# Editing a minibinder against a BadM/Rrf2 family regulator

The target is a BadM/Rrf2 family transcriptional regulator from Eubacteriales incertae sedis.

Target sequence: MKITQETDYALRIVLFLSKAGIDNCIEAKTISESERIPFRFALKILRKLTKAGVIKAYRGINGGYALNKTPENITLKDVVEAIDGPICVNRCLYDAAYCNLNRTNTCTVHKALDNVRETLLRELESVNFKNLMEKE

Starting binder sequence: PSAREKVRIMKAIAKIFAEELKKNGDLSNFKIMEMMDKIEEMLKKLGLSEKENDEVMDEFADNL

Co-folded model of the target and the binder:
């Protein structure tokens, strides 16, 4: 698995907002400048994080963006999936033709890949943003 | 109109909104969020996919 630039920026944004605190909403321009993320890219990422429920957009003159959950309830998995969608290990092994070639072999390989996927998910869920902000 | 045609029209509208903000020289958080809300409201009425909605919103952001 390779983390995209968009996902890297998203992780930095959520960490920044975690440090700001759930009660402090921050404008997109401020986030862009503080994290050195191109403004148009920051807007796109903030929209995706809002749609996923990781952050909340606040309207009005004093509006902006803030966490929608406490940092301890936001994991690496939450952010990665908000940007890249559900985590998959190997799409070509999910091909219907491939899955039906040999029931015994397909079941064994499929189980092994599912275990790898589950292990990855557990590792991503094990890291929350409270942990990350405390190590800085 | 087709989904493709709806996306084309909405991208044109999104571009006009972004250019209007730039022409006024006011890229304040309030104005940007207000325009994003207007575009989102229009998109809700069209029944497009999330990917298609993303294309429209990307057009807005790319033209700021």
């Amino acid at each position: 698995m390779k983390i995209t630039q968009e996902t890297d920026y998203a992780l930095r944004i959520v960490l920044f907002l975690s440090k700001a605190g759930i009660d402090n909403c921050i404008e997109a321009k401020t986030i862009s400048e503080s994290e050195r993320i191109p403004f148009r890219f920051a807007l796109k990422i903030l929209r995706k994080l809002t749609k996923a429920g990781v952050i909340k957009a606040y309207r009005g003159i004093n509006g902006g963006y803030a966490l929608n959950k406490t940092p301890e309830n936001i994991t690496l998995k939450d952010v990665v999936e908000a940007i890249d969608g559900p985590i998959c290990v190997n799409r070509c092994l999910y091909d219907a033709a491939y899955c039906n070639l040999n029931r015994t072999n397909t079941c064994t390989v499929h189980k092994a890949l599912d275990n790898v996927r589950e292990t990855l998910l557990r590792e991503l869920e094990s890291v929350n943003f409270k942990n990350l902000m405390e190590k800085e | 109109p087709s989904a493709r045609e709806k996306v084309r029209i909405m991208k044109a509208i999104a571009k006009i909104f972004a250019e209007e903000l730039k022409k006024n020289g006011d890229l304040s958080n309030f104005k940007i969020m207000e325009m994003m809300d207007k575009i989102e409201e229009m998109l809700k009425k069209l029944g497009l996919s999330e990917k298609e909605n993303d294309e429209v919103m990307d057009e807005f952001a790319d033209n700021l």

All structures and effects described here come from a prediction model rather than from measurement, and real binding may differ.

## E50K

Q: What does E50K, a charge reversal in the binder's third helix, do?

A: Predicted binding is essentially unchanged, so the edit is not kept. E50 only grazes the target's K51, and K50 makes no lasting contact. So faint an interaction probably leaves little to lose.

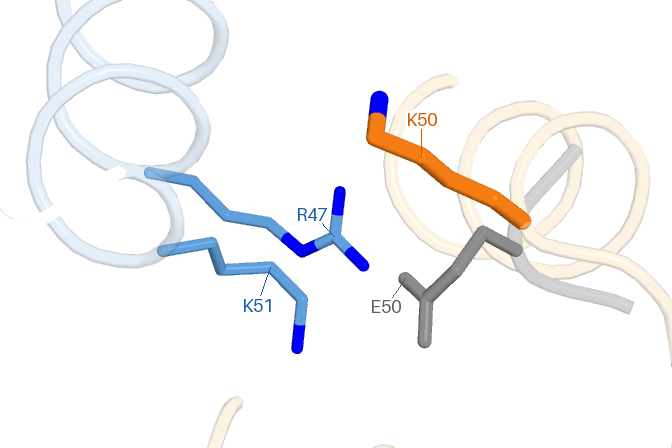
E50K near the target's R47 and K51, with the old side chain in gray, the new one in orange and target residues in blue. Dashes in these pictures mark polar contacts in a single prediction; only those that persist from model to model count as bonds in the text.

## N29H and F30A

Q: How does the binder fare with N29H and F30A together in its second helix?

A: The pair is predicted to strengthen binding and gives the best design so far. N29 rests against the target's E27 and hydrogen bonds to the backbone of G63. H29 lies against E27, G63, G64 and Y65, and hydrogen bonds to the backbones of Y58 and G64 instead. A30 touches the target's G60, as F30 does. Elsewhere, the binder's M33 loses contact with Y65, and its D37 stops nestling against R59.

Glycines leave the backbone accessible, which may suit a flat ring that can also hydrogen bond. Neither edit is tested alone, however, so the credit belongs to the pair.

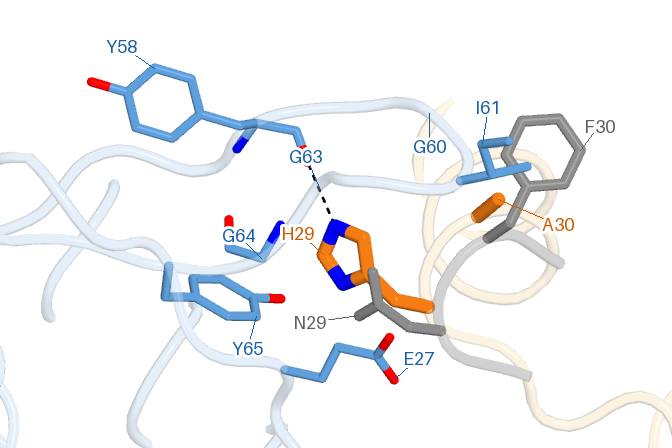
N29H and F30A with the target's E27, Y58, G60, I61, G63, G64 and Y65.

## M57L

Q: What follows from M57L, which exchanges one hydrophobic residue for another in the third helix?

A: It is expected to reduce affinity, and M57 stays. Both side chains lie against the target's R47, so the contacts do not explain the loss. Flexible, unbranched methionine may follow the long arginine side chain better than leucine can.

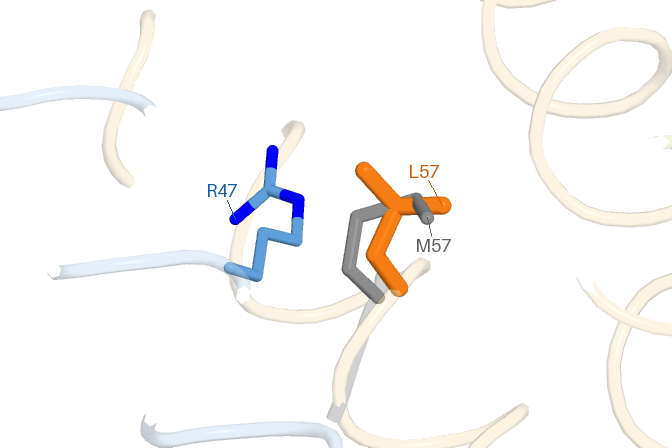
M57L beside the target's R47.

## A61L

Q: What happens when A61L puts a larger side chain near the end of the third helix?

A: Expected affinity stays about level, and the edit is set aside. A61 touches the target's K44, while L61 also reaches the target's L43. The added hydrophobic contact brings no evident net benefit.

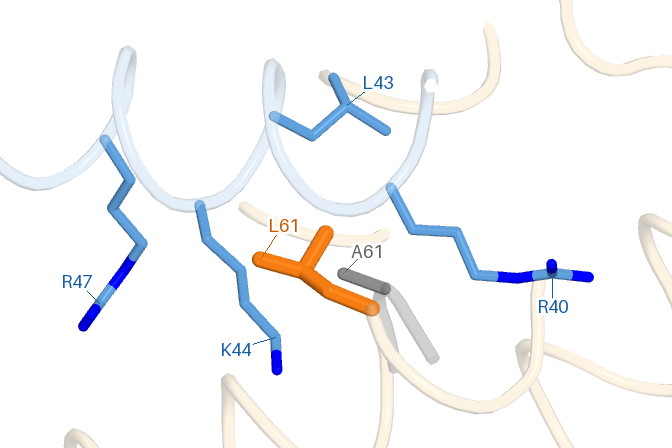
A61L with the target's R40, L43, K44 and R47.

## M36N and D58K

Q: What is the effect of combining M36N in the second helix with D58K in the third?

A: Together they are predicted to weaken binding greatly, and neither is kept. Before the edits, M36 leans on the target's R47 and D58 on its K44. Afterward the model cannot place the binder reliably, so no new contacts can be described. A lysine facing K44 could be repelled, and asparagine is shorter and less favorable to helices than methionine, but their effects cannot be separated.

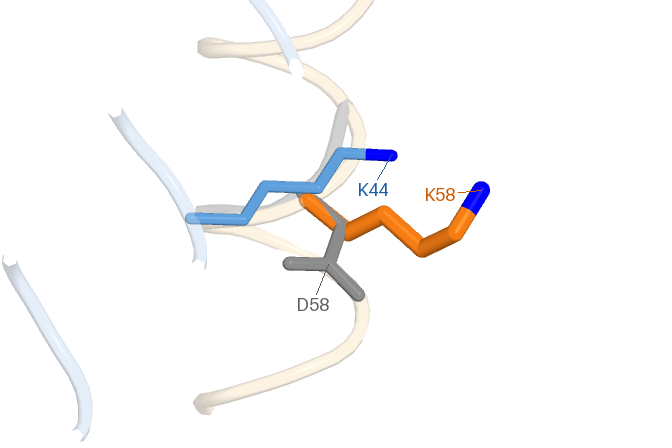
D58K near the target's K44, with the variant superimposed on the earlier design's pose.

## D62E

Q: Does it matter if D62E lengthens an acidic side chain in the third helix?

A: Yes, this candidate is predicted to diminish binding, so D62 remains. Both residues form a salt bridge with the target's K44 and a backbone hydrogen bond to its R40, and E62 also rests against K44. No lost contact accounts for the result. The longer, more mobile glutamate may simply cost more to hold in place.

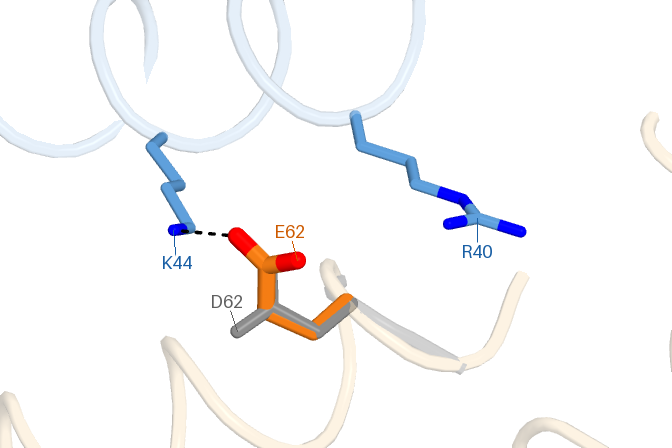
D62E with the target's R40 and K44.

## A61V

Q: How does A61V, a small branched residue in the third helix, compare with the best design so far?

A: It is expected to enhance affinity and is carried forward. Where A61 meets only the target's K44, V61 sits against R40, L43 and K44. The stems of arginine and lysine offer nonpolar surface, as leucine does. Since L61 brings no predicted gain, valine's compact shape probably matters more than hydrophobic bulk.

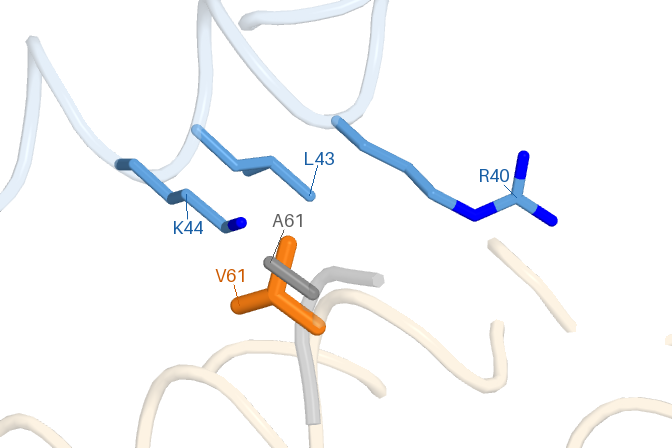
A61V with the target's R40, L43 and K44.

## V61E

Q: And if V61E makes that same position acidic?

A: Binding is predicted to weaken, and valine keeps its place. E61 retains the target's L43 and K44 as neighbors, loses R40, and lies against R47 with a salt bridge. The binder's D58 also gains a bridge to R47, while its E40 loses one. The new charge pairs thus come at the expense of an existing one, and they apparently cannot make up for valine's nonpolar fit.

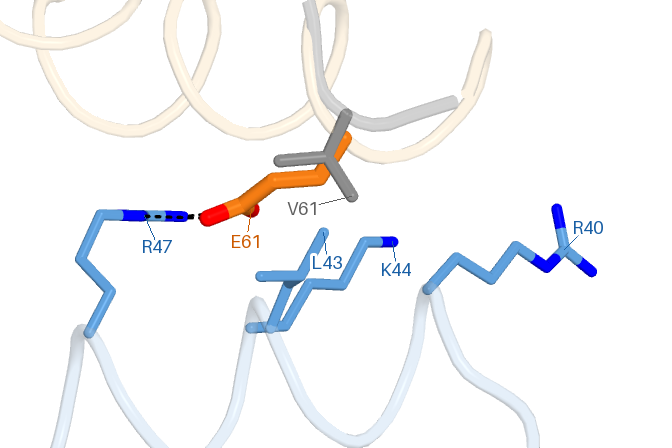
V61E with the target's R40, L43, K44 and R47.

## E40W and L64Y

Q: What comes of adding aromatic rings with E40W in the second helix and L64Y at the binder's C-terminus?

A: The candidate is expected to reduce affinity sharply and is dropped. In the best design so far, E40 forms a salt bridge with the target's R47, and L64 makes a backbone hydrogen bond to the target's R40. The edited binder has no dependable modelled position. Tryptophan cannot supply the negative charge, and either ring might crowd its surroundings, but the responsibility of each is unknown.

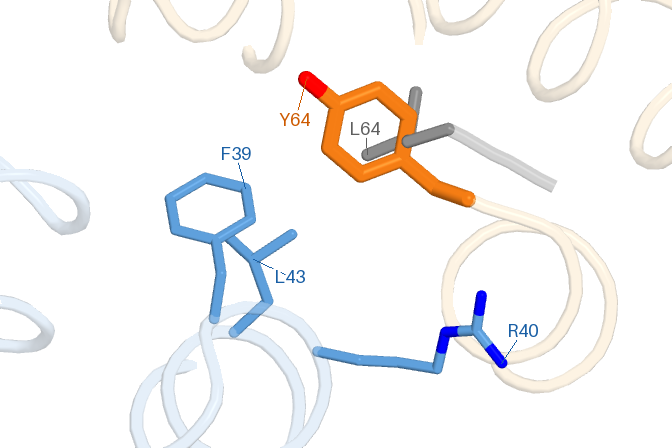
L64Y with the target's F39, R40 and L43.

## D37N

Q: What does D37N, which neutralizes an acid in the second helix, change?

A: It is predicted to diminish binding, so D37 is retained. The aspartate forms a salt bridge with the target's R59, whereas N37 merely brushes it. The binder's M33 also loses its contact with R59. Because aspartate and asparagine are similar in size, the charge is the likely difference, perhaps holding R59 where M33 can meet it.

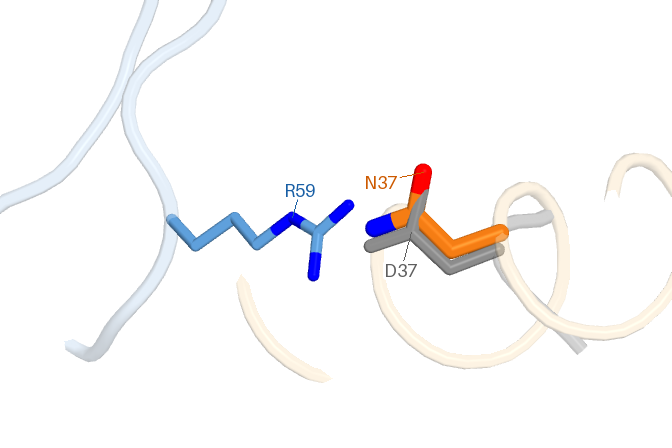
D37N beside the target's R59.

## M36Q

Q: How does M36Q, a polar replacement in the second helix, turn out?

A: This edit is predicted to boost binding and joins the best design so far. M36 lies against the target's R47, while Q36 gives that up and only skims the target's Y65. Meanwhile, the binder's M33 gains contact with the target's A57. Any benefit may therefore be indirect, with the helix settling differently. The earlier candidate with asparagine here also carries D58K, so it does not show that polar residues are unwelcome at 36.

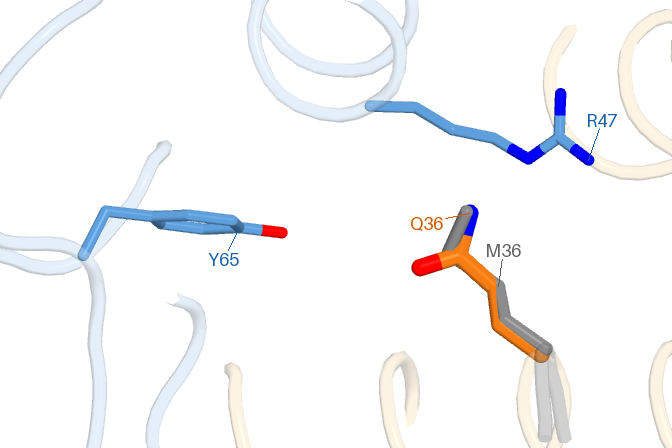
M36Q with the target's R47 and Y65.

## L43G and E50K

Q: What happens when L43G in the binder's second helix accompanies E50K in its third?

A: Affinity is expected to fall, and both edits are discarded. Neither L43 nor G43 of the binder keeps up any contact with the target, but glycine could destabilize the helix. E50 by now rests against the target's K51 in a salt bridge, which K50 replaces with a glancing touch. E50K alone makes little predicted difference in the starting design, but that design lacks this bridge, so either edit could contribute here.

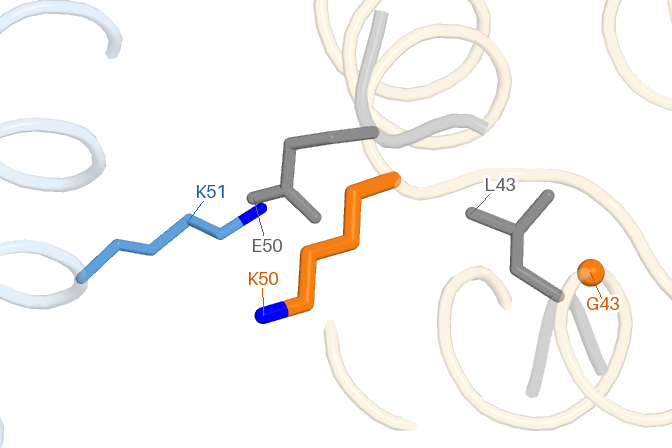
E50K and L43G, shown with the target's K51.

## E41K

Q: What does reversing a charge in the second helix with E41K do?

A: Predicted affinity hardly moves, and E41 stays. Neither side chain has a persistent contact with the target, which probably explains why the charge matters so little.

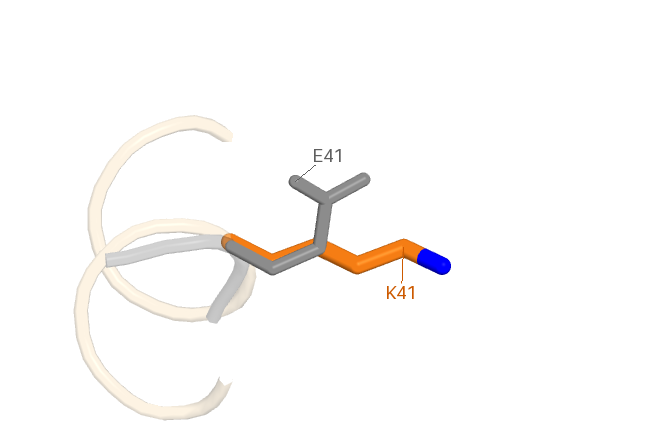
E41K, with no target residue close enough to be drawn.

## M35K

Q: How does the binder respond to M35K, a new positive charge in the second helix?

A: Binding is predicted to stay much the same, and the edit is not adopted. Neither M35 nor K35 engages the target steadily, so the lysine apparently avoids its basic residues.

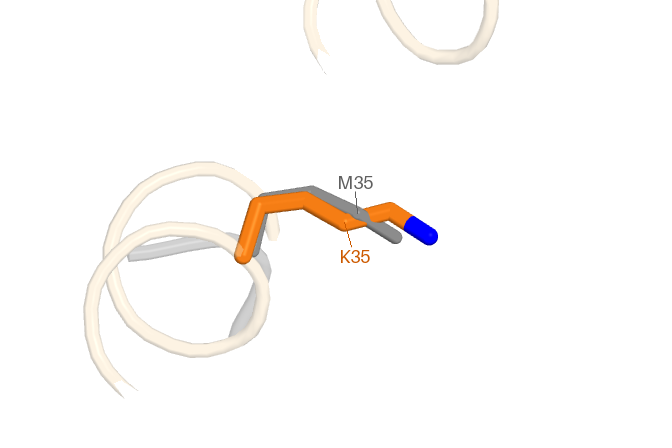
M35K, with no target residue near enough to show.

## E52D

Q: What about E52D, which shortens an acid in the third helix?

A: It leaves expected affinity about where it is, so E52 remains. Neither residue holds a contact with the target. Acid length seems to matter less here than at 62, which pairs with the target's K44.

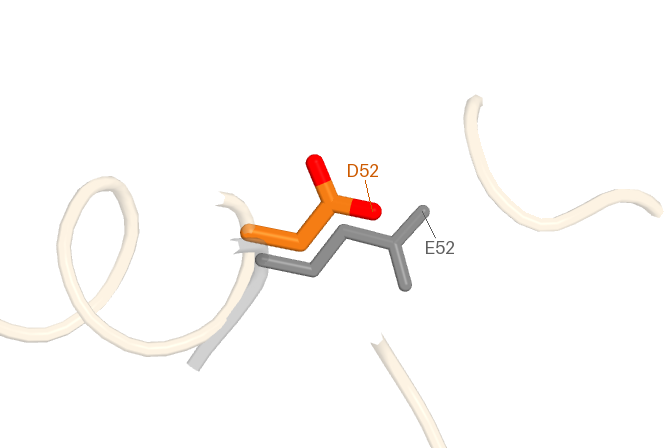
E52D, with no target residue within drawing range.

## I32D and D58S

Q: What results from I32D in the second helix together with D58S in the third?

A: A large weakening of binding is predicted, and the pair is rejected. I32 sits against the target's F39, whereas D32 leaves it and only grazes the target's L43 and Y65. S58 keeps just a trace of the contact that D58 makes with the target's K44. An acid is a poor partner for a hydrophobic patch, and serine lacks a charge to complement lysine, so both edits may be costly.

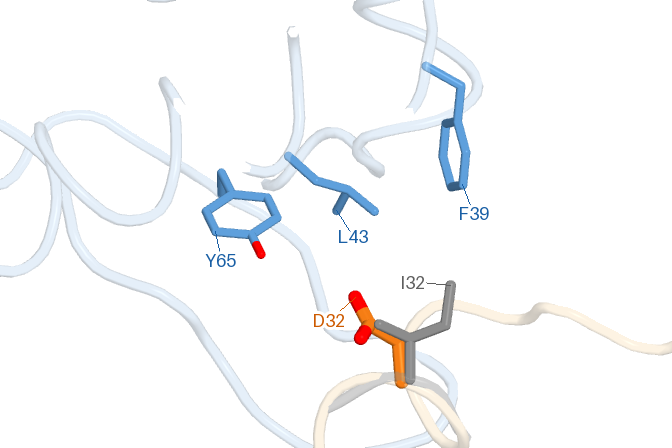
I32D with the target's F39, L43 and Y65.

## The design with N29H, F30A, M36Q and A61V

The best design overall carries these four edits. It is predicted to bind far more strongly than the starting design, and its interface is modelled with confidence.

Final binder sequence: PSAREKVRIMKAIAKIFAEELKKNGDLSHAKIMEMQDKIEEMLKKLGLSEKENDEVMDEFVDNL

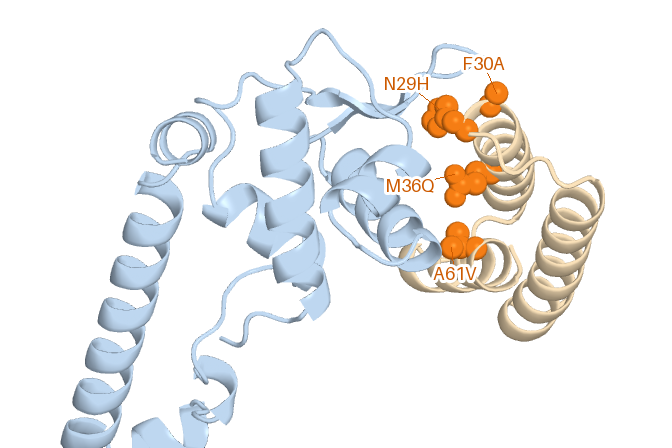
The whole final complex, with the target in pale blue, the binder in pale orange and the side chains that differ from the start as orange spheres.

## What the predictions favor

Against the target's glycine-rich loop and neighboring strands, the predictions favor H29 paired with A30, with histidine hydrogen bonding to the backbone. Hydrophobic binder residues carry much of the remaining contact: I32 on F39, M33 on A57 and R59, M57 on R47, and V61 among R40, L43 and K44. Shape appears to count, with methionine preferred to leucine at 57 and valine to alanine, leucine or glutamate at 61. Glutamine is preferred to methionine at 36, despite touching little.

The target's face is rich in positive charge, and the favored binder meets it with acids: D37 for R59, E40 and D54 for R47, E50 and D54 for K51, and D58 and D62 for K44. The binder's D62 and L64 add backbone hydrogen bonds to R40, although its K22 remains close to that like charge.

The predictions argue against neutralizing D37, lengthening D62 or putting an acid at 61. Replacing I32, E40, L43, D58 or L64 of the binder also looks risky, though that evidence comes only from paired edits. The substitutions tried at 35, 41 and 52, away from steady target contact, make little predicted difference.